Engineer: The target is an archaeal BRCT domain-containing protein: MVSVGYITIKIKNSKWYFENIRRRSILGTKKFLYVGEIQDPIKGKMEIEVMAKNTIDLKKIVKAYILRLL

The starting binder is a nanobody, numbered sequentially along its chain: QVQLVETGGGLVQAGGSLRLSCAASGNISRIVSMGWFRQAPGKQRELVAAIYRNGATEYADSVKGRFTISRDNTKGSVYLQMNSLKPEDTAVYYCAARALILPGLIARYWGRGTQVTVSS

In silico complex, binder last:
């Protein structure tokens, strides 16, 4: 896997981080598997795996997940 | 949200057996796989055994033939039968579950872990 770093997701008054991101290509697709952690101030570290085309797509999917947590 | 609780760890003599249990609660209908990982002091956490929704299983080479993972289809519980235990099996054992939360997004959940100590 290849390190990607982190992304920041803003939701109204909150700032969320998806951190320690690594990715690999998914054979037979134009997508990557991204693996990393979301830091929830209440629930702590939450580990997720995301299939996404790029970091823009990744940010959308992770934001949708965070909105479900609220 | 999935909560995992491990039980069944303890101290056992080499050559002995233990059975670990993992109870899953919360939104368990989305779980696509469950399994056991272990971490010994100074070592990386490693996969021990996994069981998938379709019943397929996967084992680390070091435990094949000695450990058996199983699932109670009615309860969503997962078990690890550990036979012929060796001192090298000493570790904290963690239950893990992977759940499909959104299309293309899987969340991984961990239990607190249970200590297994195998004395010589």
């Amino acid at each position: 896997m290849v390190s990607v770093g982190y992304i920041t997701i803003k939701i109204k008054n909150s700032k969320w981080y998806f951190e320690n991101i690594r990715r690999r290509s998914i054979l037979g697709t134009k997508k990557f598997l991204y693996v990393g952690e979301i830091q929830d101030p209440i629930k702590g570290k939450m580990e997720i795996e995301v299939m996404a085309k790029n970091t823009i797509d990744l940010k959308k999917i992770v934001k949708a997940y965070i909105l479900r947590l609220l | 949200q999935v909560q995992l609780v491990e039980t069944g760890g303890g101290l056992v003599q080499a050559g002995g057996s233990l059975r670990l249990s993992c109870a899953a609660s919360g939104n368990i209908s989305r779980i696509v796989s469950m399994g056991w990982f272990r971490q010994a002091p100074g070592k990386q956490r490693e996969l021990v055994a996994a069981i998938y929704r379709n019943g397929a299983t996967e084992y680390a080479d070091s435990v094949k033939g000695r450990f058996t993972i199983s699932r109670d289809n009615t309860k969503g519980s997962v078990y690890l039968q550990m036979n012929s235990l060796k001192p090298e099996d000493t570790a904290v054992y963690y239950c893990a579950a992977r759940a499909l939360i959104l299309p293309g997004l899987i969340a991984r959940y961990w239990g607190r872990g249970t200590q297994v100590t195998v004395s010589s």

Analyst: All structures and binding effects here are computed predictions, not experimental measurements.

Engineer: What does I106L, in the binder's CDR3, do?

Analyst: It is predicted to be strongly deleterious. I106 lies against E49, on a target strand, and their backbones share a hydrogen bond. With leucine, the binder has no reliable placement, so the new contacts are unknown. Isoleucine branches at its beta carbon, which favors an extended backbone, and moving that branch outward may undermine the strand pairing. I106 stays.

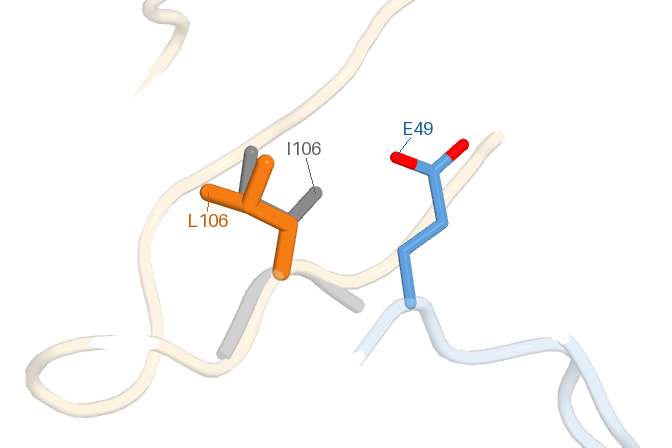
I106L beside target E49, with the old side chain in gray, the new one in orange and the target residue in blue. Here and below, any dashes link polar atoms that lie close in one sampled model; a bond that most other predictions lack is treated as absent in the text.

Engineer: What about Y109V, at the end of CDR3?

Analyst: That mutant is predicted to be neutral. Y109 only grazes target Y65, and valine makes no consistent contact with the target. The ring seems to add little to the interface, and the working design is unchanged.

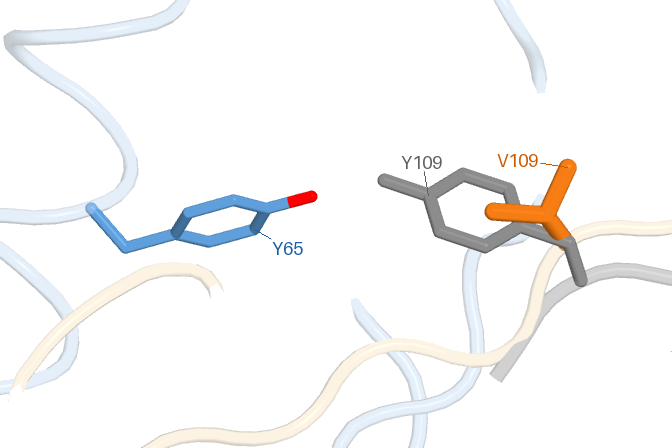
Y109V, shown with target Y65.

Engineer: How does R98F, near the start of CDR3, fare?

Analyst: It is expected to reduce affinity sharply. R98 forms a salt bridge with target E49, whereas the phenylalanine mutant cannot be placed with confidence. An uncharged ring offers the carboxylate no partner, so the lost charge pair is a likely cause. Arginine is retained.

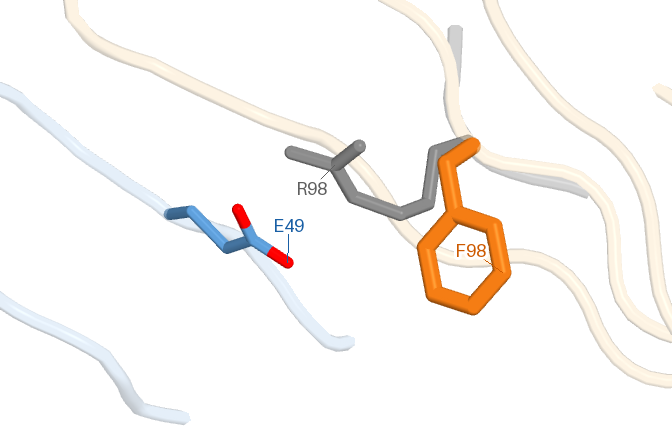
R98F laid onto the earlier design's pose, with target E49.

Engineer: And G104K, in the middle of the loop?

Analyst: Affinity is expected to stay about the same. G104 makes a backbone hydrogen bond with the backbone of target M51. Lysine preserves it and adds packing against target M51 and I61, but also brings its positive charge near target K31. The repulsion may cancel the benefit of the packing, and the substitution is not adopted.

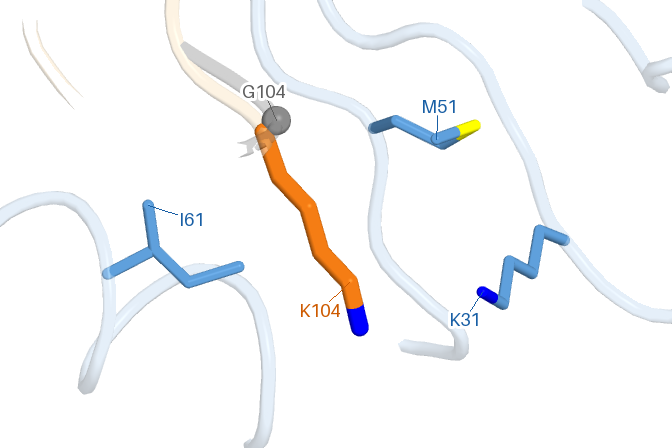
G104K among target K31, M51 and I61.

Engineer: Back at binder position 106, what happens with I106V?

Analyst: The prediction is neutral, so isoleucine remains. Valine reproduces both the backbone hydrogen bond and the packing with target E49. It is smaller than isoleucine but, unlike leucine, shares its beta branch, which suggests that shape near the backbone matters more here than bulk.

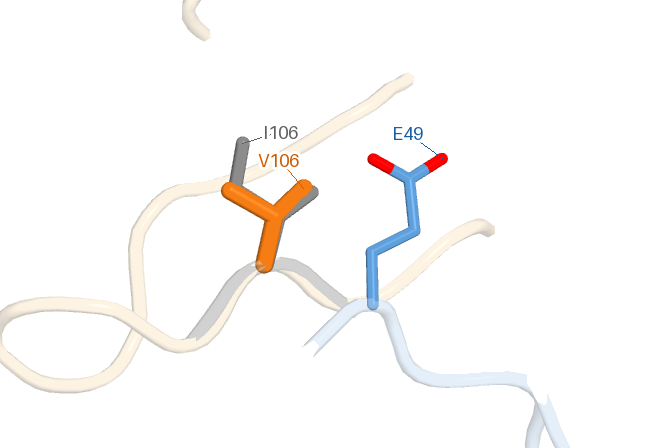
I106V next to target E49.

Engineer: What is the effect of L105A, one residue earlier?

Analyst: A large loss of affinity is expected. L105 nestles between I48 and V50 on the target's strand and I61 and Y65 on its helix. The alanine mutant has no dependable bound arrangement. A methyl group is probably too short to fill this hydrophobic groove, and the working design keeps leucine.

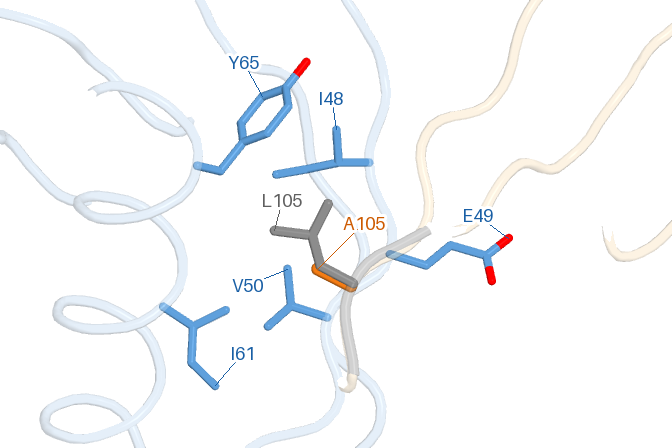
L105A with target I48, E49, V50, I61 and Y65.

Engineer: And L105D at the same position?

Analyst: This too is predicted to be strongly deleterious, and it is dropped. Where leucine gives a complex with the groove occupied, aspartate gives none that can be trusted. It is shorter, and burying its charge among nonpolar side chains would mean a costly loss of water. Both mutants point to a need for a sizeable hydrophobic residue here.

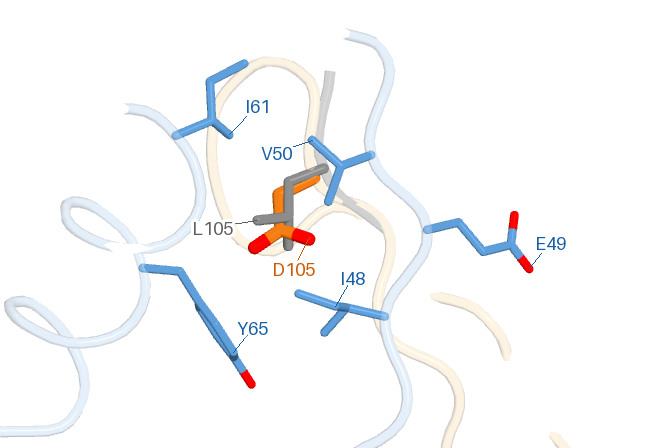
L105D superimposed on the earlier design's pose, with target I48, E49, V50, I61 and Y65.

Engineer: What does I101Y, also in CDR3, change?

Analyst: It is predicted to be neutral. I101 rests against Y65 on the target helix, and tyrosine keeps that contact while reaching target R68 as well. Touching more of the helix brings no evident advantage, so the working design stays as it is.

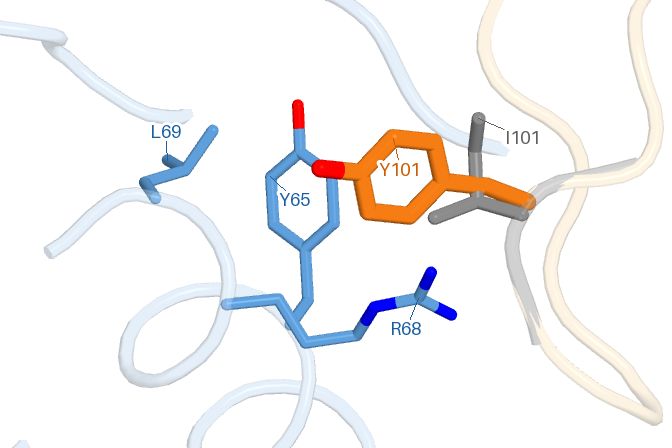
I101Y alongside target Y65, R68 and L69.

Engineer: How does G104N compare with the working design?

Analyst: It is expected to enhance affinity. Asparagine holds on to glycine's backbone hydrogen bond with target M51 and adds packing against M51 and I61. Lysine makes those contacts too, but asparagine places no positive charge near target K31, which may be why it comes out ahead. G104N enters the working design.

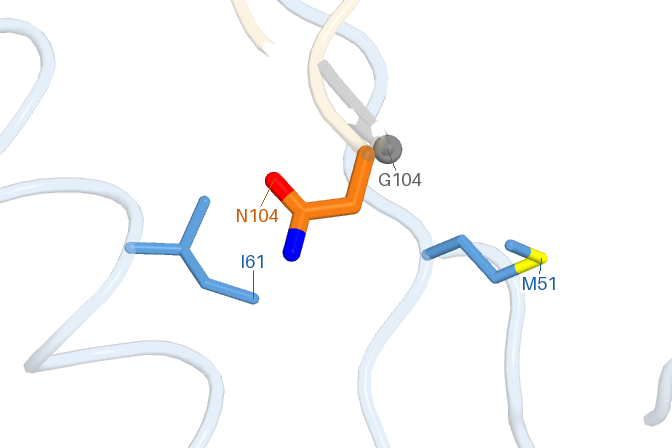
G104N with target M51 and I61.

Engineer: With N104 in place, what about I101E?

Analyst: The substitution is predicted to be beneficial, although the contacts do not explain why. Glutamate leans on target Y65 as isoleucine does, and elsewhere a salt bridge between binder R108 and target E47 is lost. A negative charge might suit the neighborhood of target R68, but no salt bridge to it appears. The working design now carries G104N and I101E.

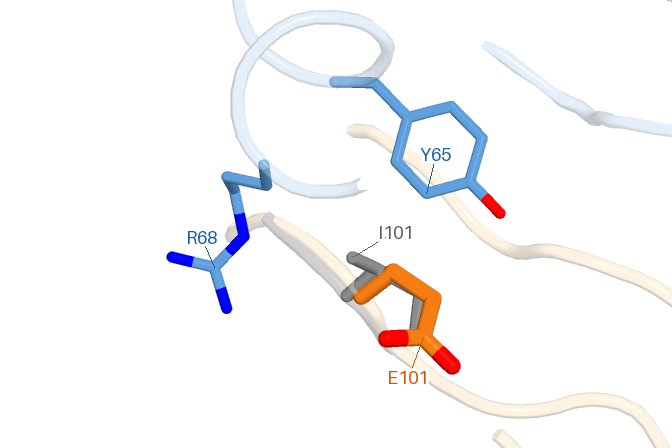
I101E beside target Y65 and R68.

Engineer: What happens next door with L102M?

Analyst: Little change in affinity is expected. Leucine and methionine both lie against A64, Y65 and R68 on the target helix, and in the mutant, binder E101 gains a hydrogen bond to R68 involving the backbone. A flexible hydrophobic chain of similar size seems to serve equally well, so L102 stays.

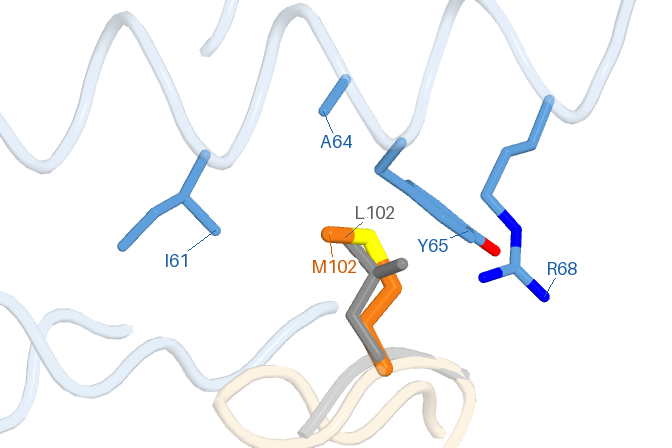
L102M with target I61, A64, Y65 and R68.

Engineer: And R108E, toward the end of CDR3?

Analyst: That mutant is predicted to be highly deleterious. R108 pairs its backbone with that of target E47 and forms a salt bridge with target E49. Glutamate keeps the backbone bond but sets a negative charge close to both acids. Binder I106 also loses its packing on E49, and framework residue W110 its hydrogen bond to E47. New contacts from binder Q1 to target L69 and from binder Y109 to target M46 do not compensate. Replacing attraction with repulsion is the likely cause, and R108 is kept.

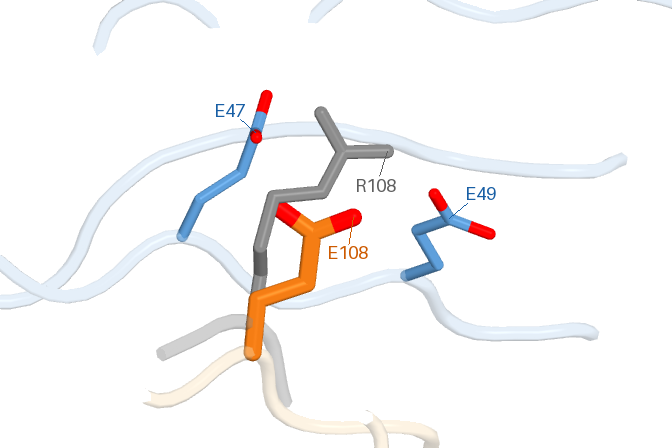
R108E near target E47 and E49.

Engineer: What does the prediction say about L102F?

Analyst: It is expected to reduce affinity. Phenylalanine meets the same target residues as leucine, A64, Y65 and R68, while the packing of binder N104 shifts off target I61 and onto M51. Since methionine is tolerated, the bulky, rigid ring may fit the helix less well and nudge the loop. The working design keeps leucine.

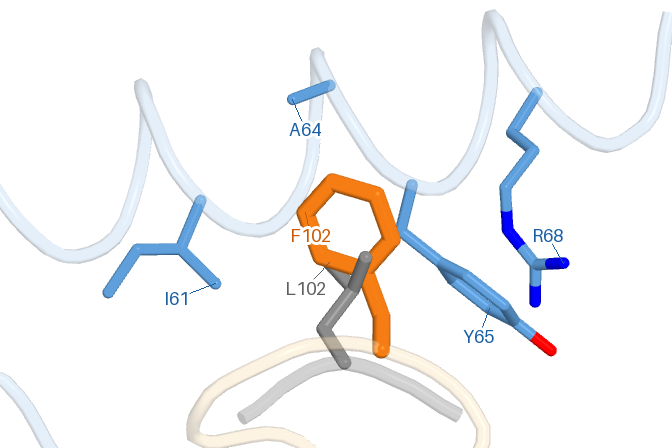
L102F with target I61, A64, Y65 and R68.

Engineer: Returning to binder position 98, how does R98Y do?

Analyst: It is predicted to be strongly deleterious and is set aside. The salt bridge to target E49 disappears, and tyrosine finds no lasting contact in its place. Binder R108 switches its salt bridge from E49 to target E47 and packs there, while binder I106 stops packing against E49. Taken with R98F, this suggests that an aromatic ring, even with a hydroxyl, cannot stand in for the positive charge.

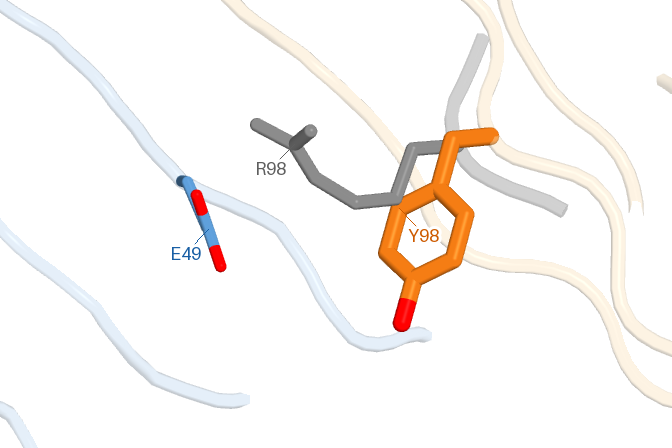
R98Y, shown with target E49.

Engineer: What about A107R, also in CDR3?

Analyst: This one is expected to enhance affinity. Alanine only brushes target E47, I48 and Y65. Arginine packs against M46 and I48 on the strand and hydrogen-bonds to Y65 on the helix, and binder E101 gains its own hydrogen bond to Y65. The long side chain plausibly suits this site because its hydrocarbon stem covers nonpolar surface while its polar tip reaches the tyrosine. A107R joins G104N and I101E.

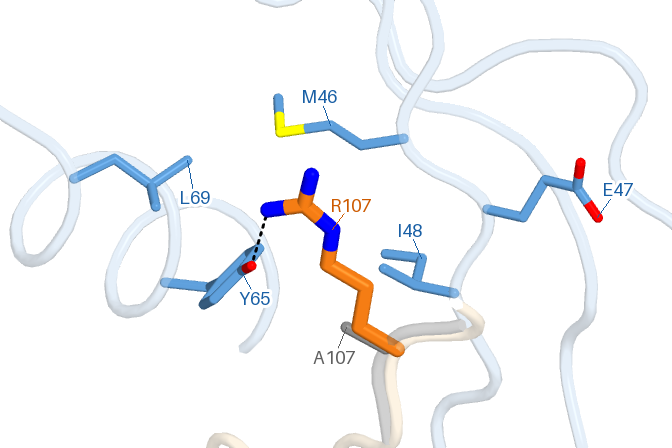
A107R among target M46, E47, I48, Y65 and L69.

Engineer: On that background, what does I106N do?

Analyst: It is predicted to be deleterious, so I106 is retained. Asparagine maintains the backbone hydrogen bond with target E49 but loses isoleucine's packing there, and the hydrogen bond from binder E101 to target Y65 goes too. This fits a preference for a nonpolar, beta-branched residue. The contacts do not say why leucine's penalty is larger, and the two mutants come from different backgrounds.

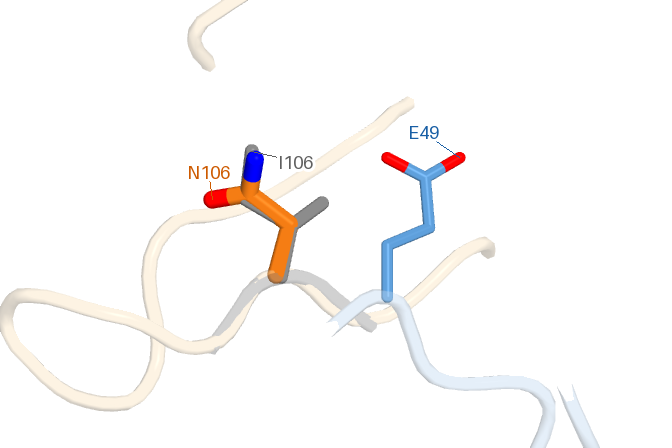
I106N next to target E49.

Engineer: Which design comes out best overall?

Analyst: The one combining I101E, G104N and A107R. It is expected to have much higher affinity than the starting nanobody, and its interface is modelled with confidence. Its sequence is: QVQLVETGGGLVQAGGSLRLSCAASGNISRIVSMGWFRQAPGKQRELVAAIYRNGATEYADSVKGRFTISRDNTKGSVYLQMNSLKPEDTAVYYCAARALELPNLIRRYWGRGTQVTVSS

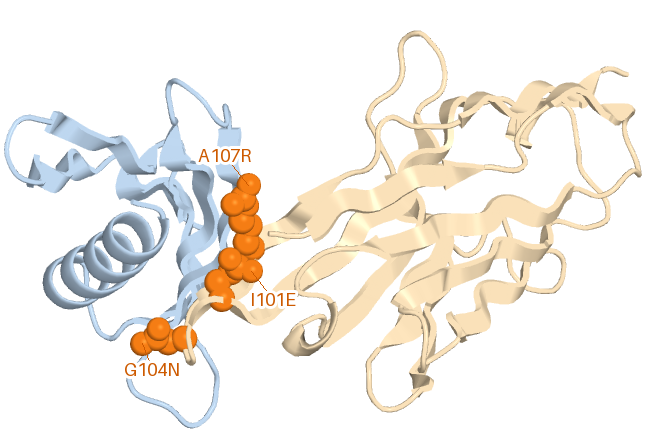
The whole final complex, with the target in pale blue, the binder in pale orange and the side chains changed by I101E, G104N and A107R as orange spheres.

Engineer: So what does this target want from a binder?

Analyst: The predictions favor a CDR3 that runs along the target's strand, with the backbones of binder residues 104, 106 and 108 bonded to target M51, E49 and E47. Binder L105 fills the hydrophobic groove between strand and helix, and position 106 does best with beta-branched isoleucine or valine. Binder R98 and R108 supply positive charge to target E49, while W110 hydrogen-bonds to target E47, though no mutant tests its importance.

Around that core, they favor uncharged asparagine at binder position 104, arginine at 107 to span strand and helix, and leucine or methionine at 102. Glutamate is preferred at 101, for reasons that remain unclear, and position 109 accepts tyrosine or valine.

The predictions argue most strongly against a small or acidic residue at 105, an aromatic ring at 98, a negative charge at 108 and leucine at 106. They also disfavor asparagine at 106 and phenylalanine at 102.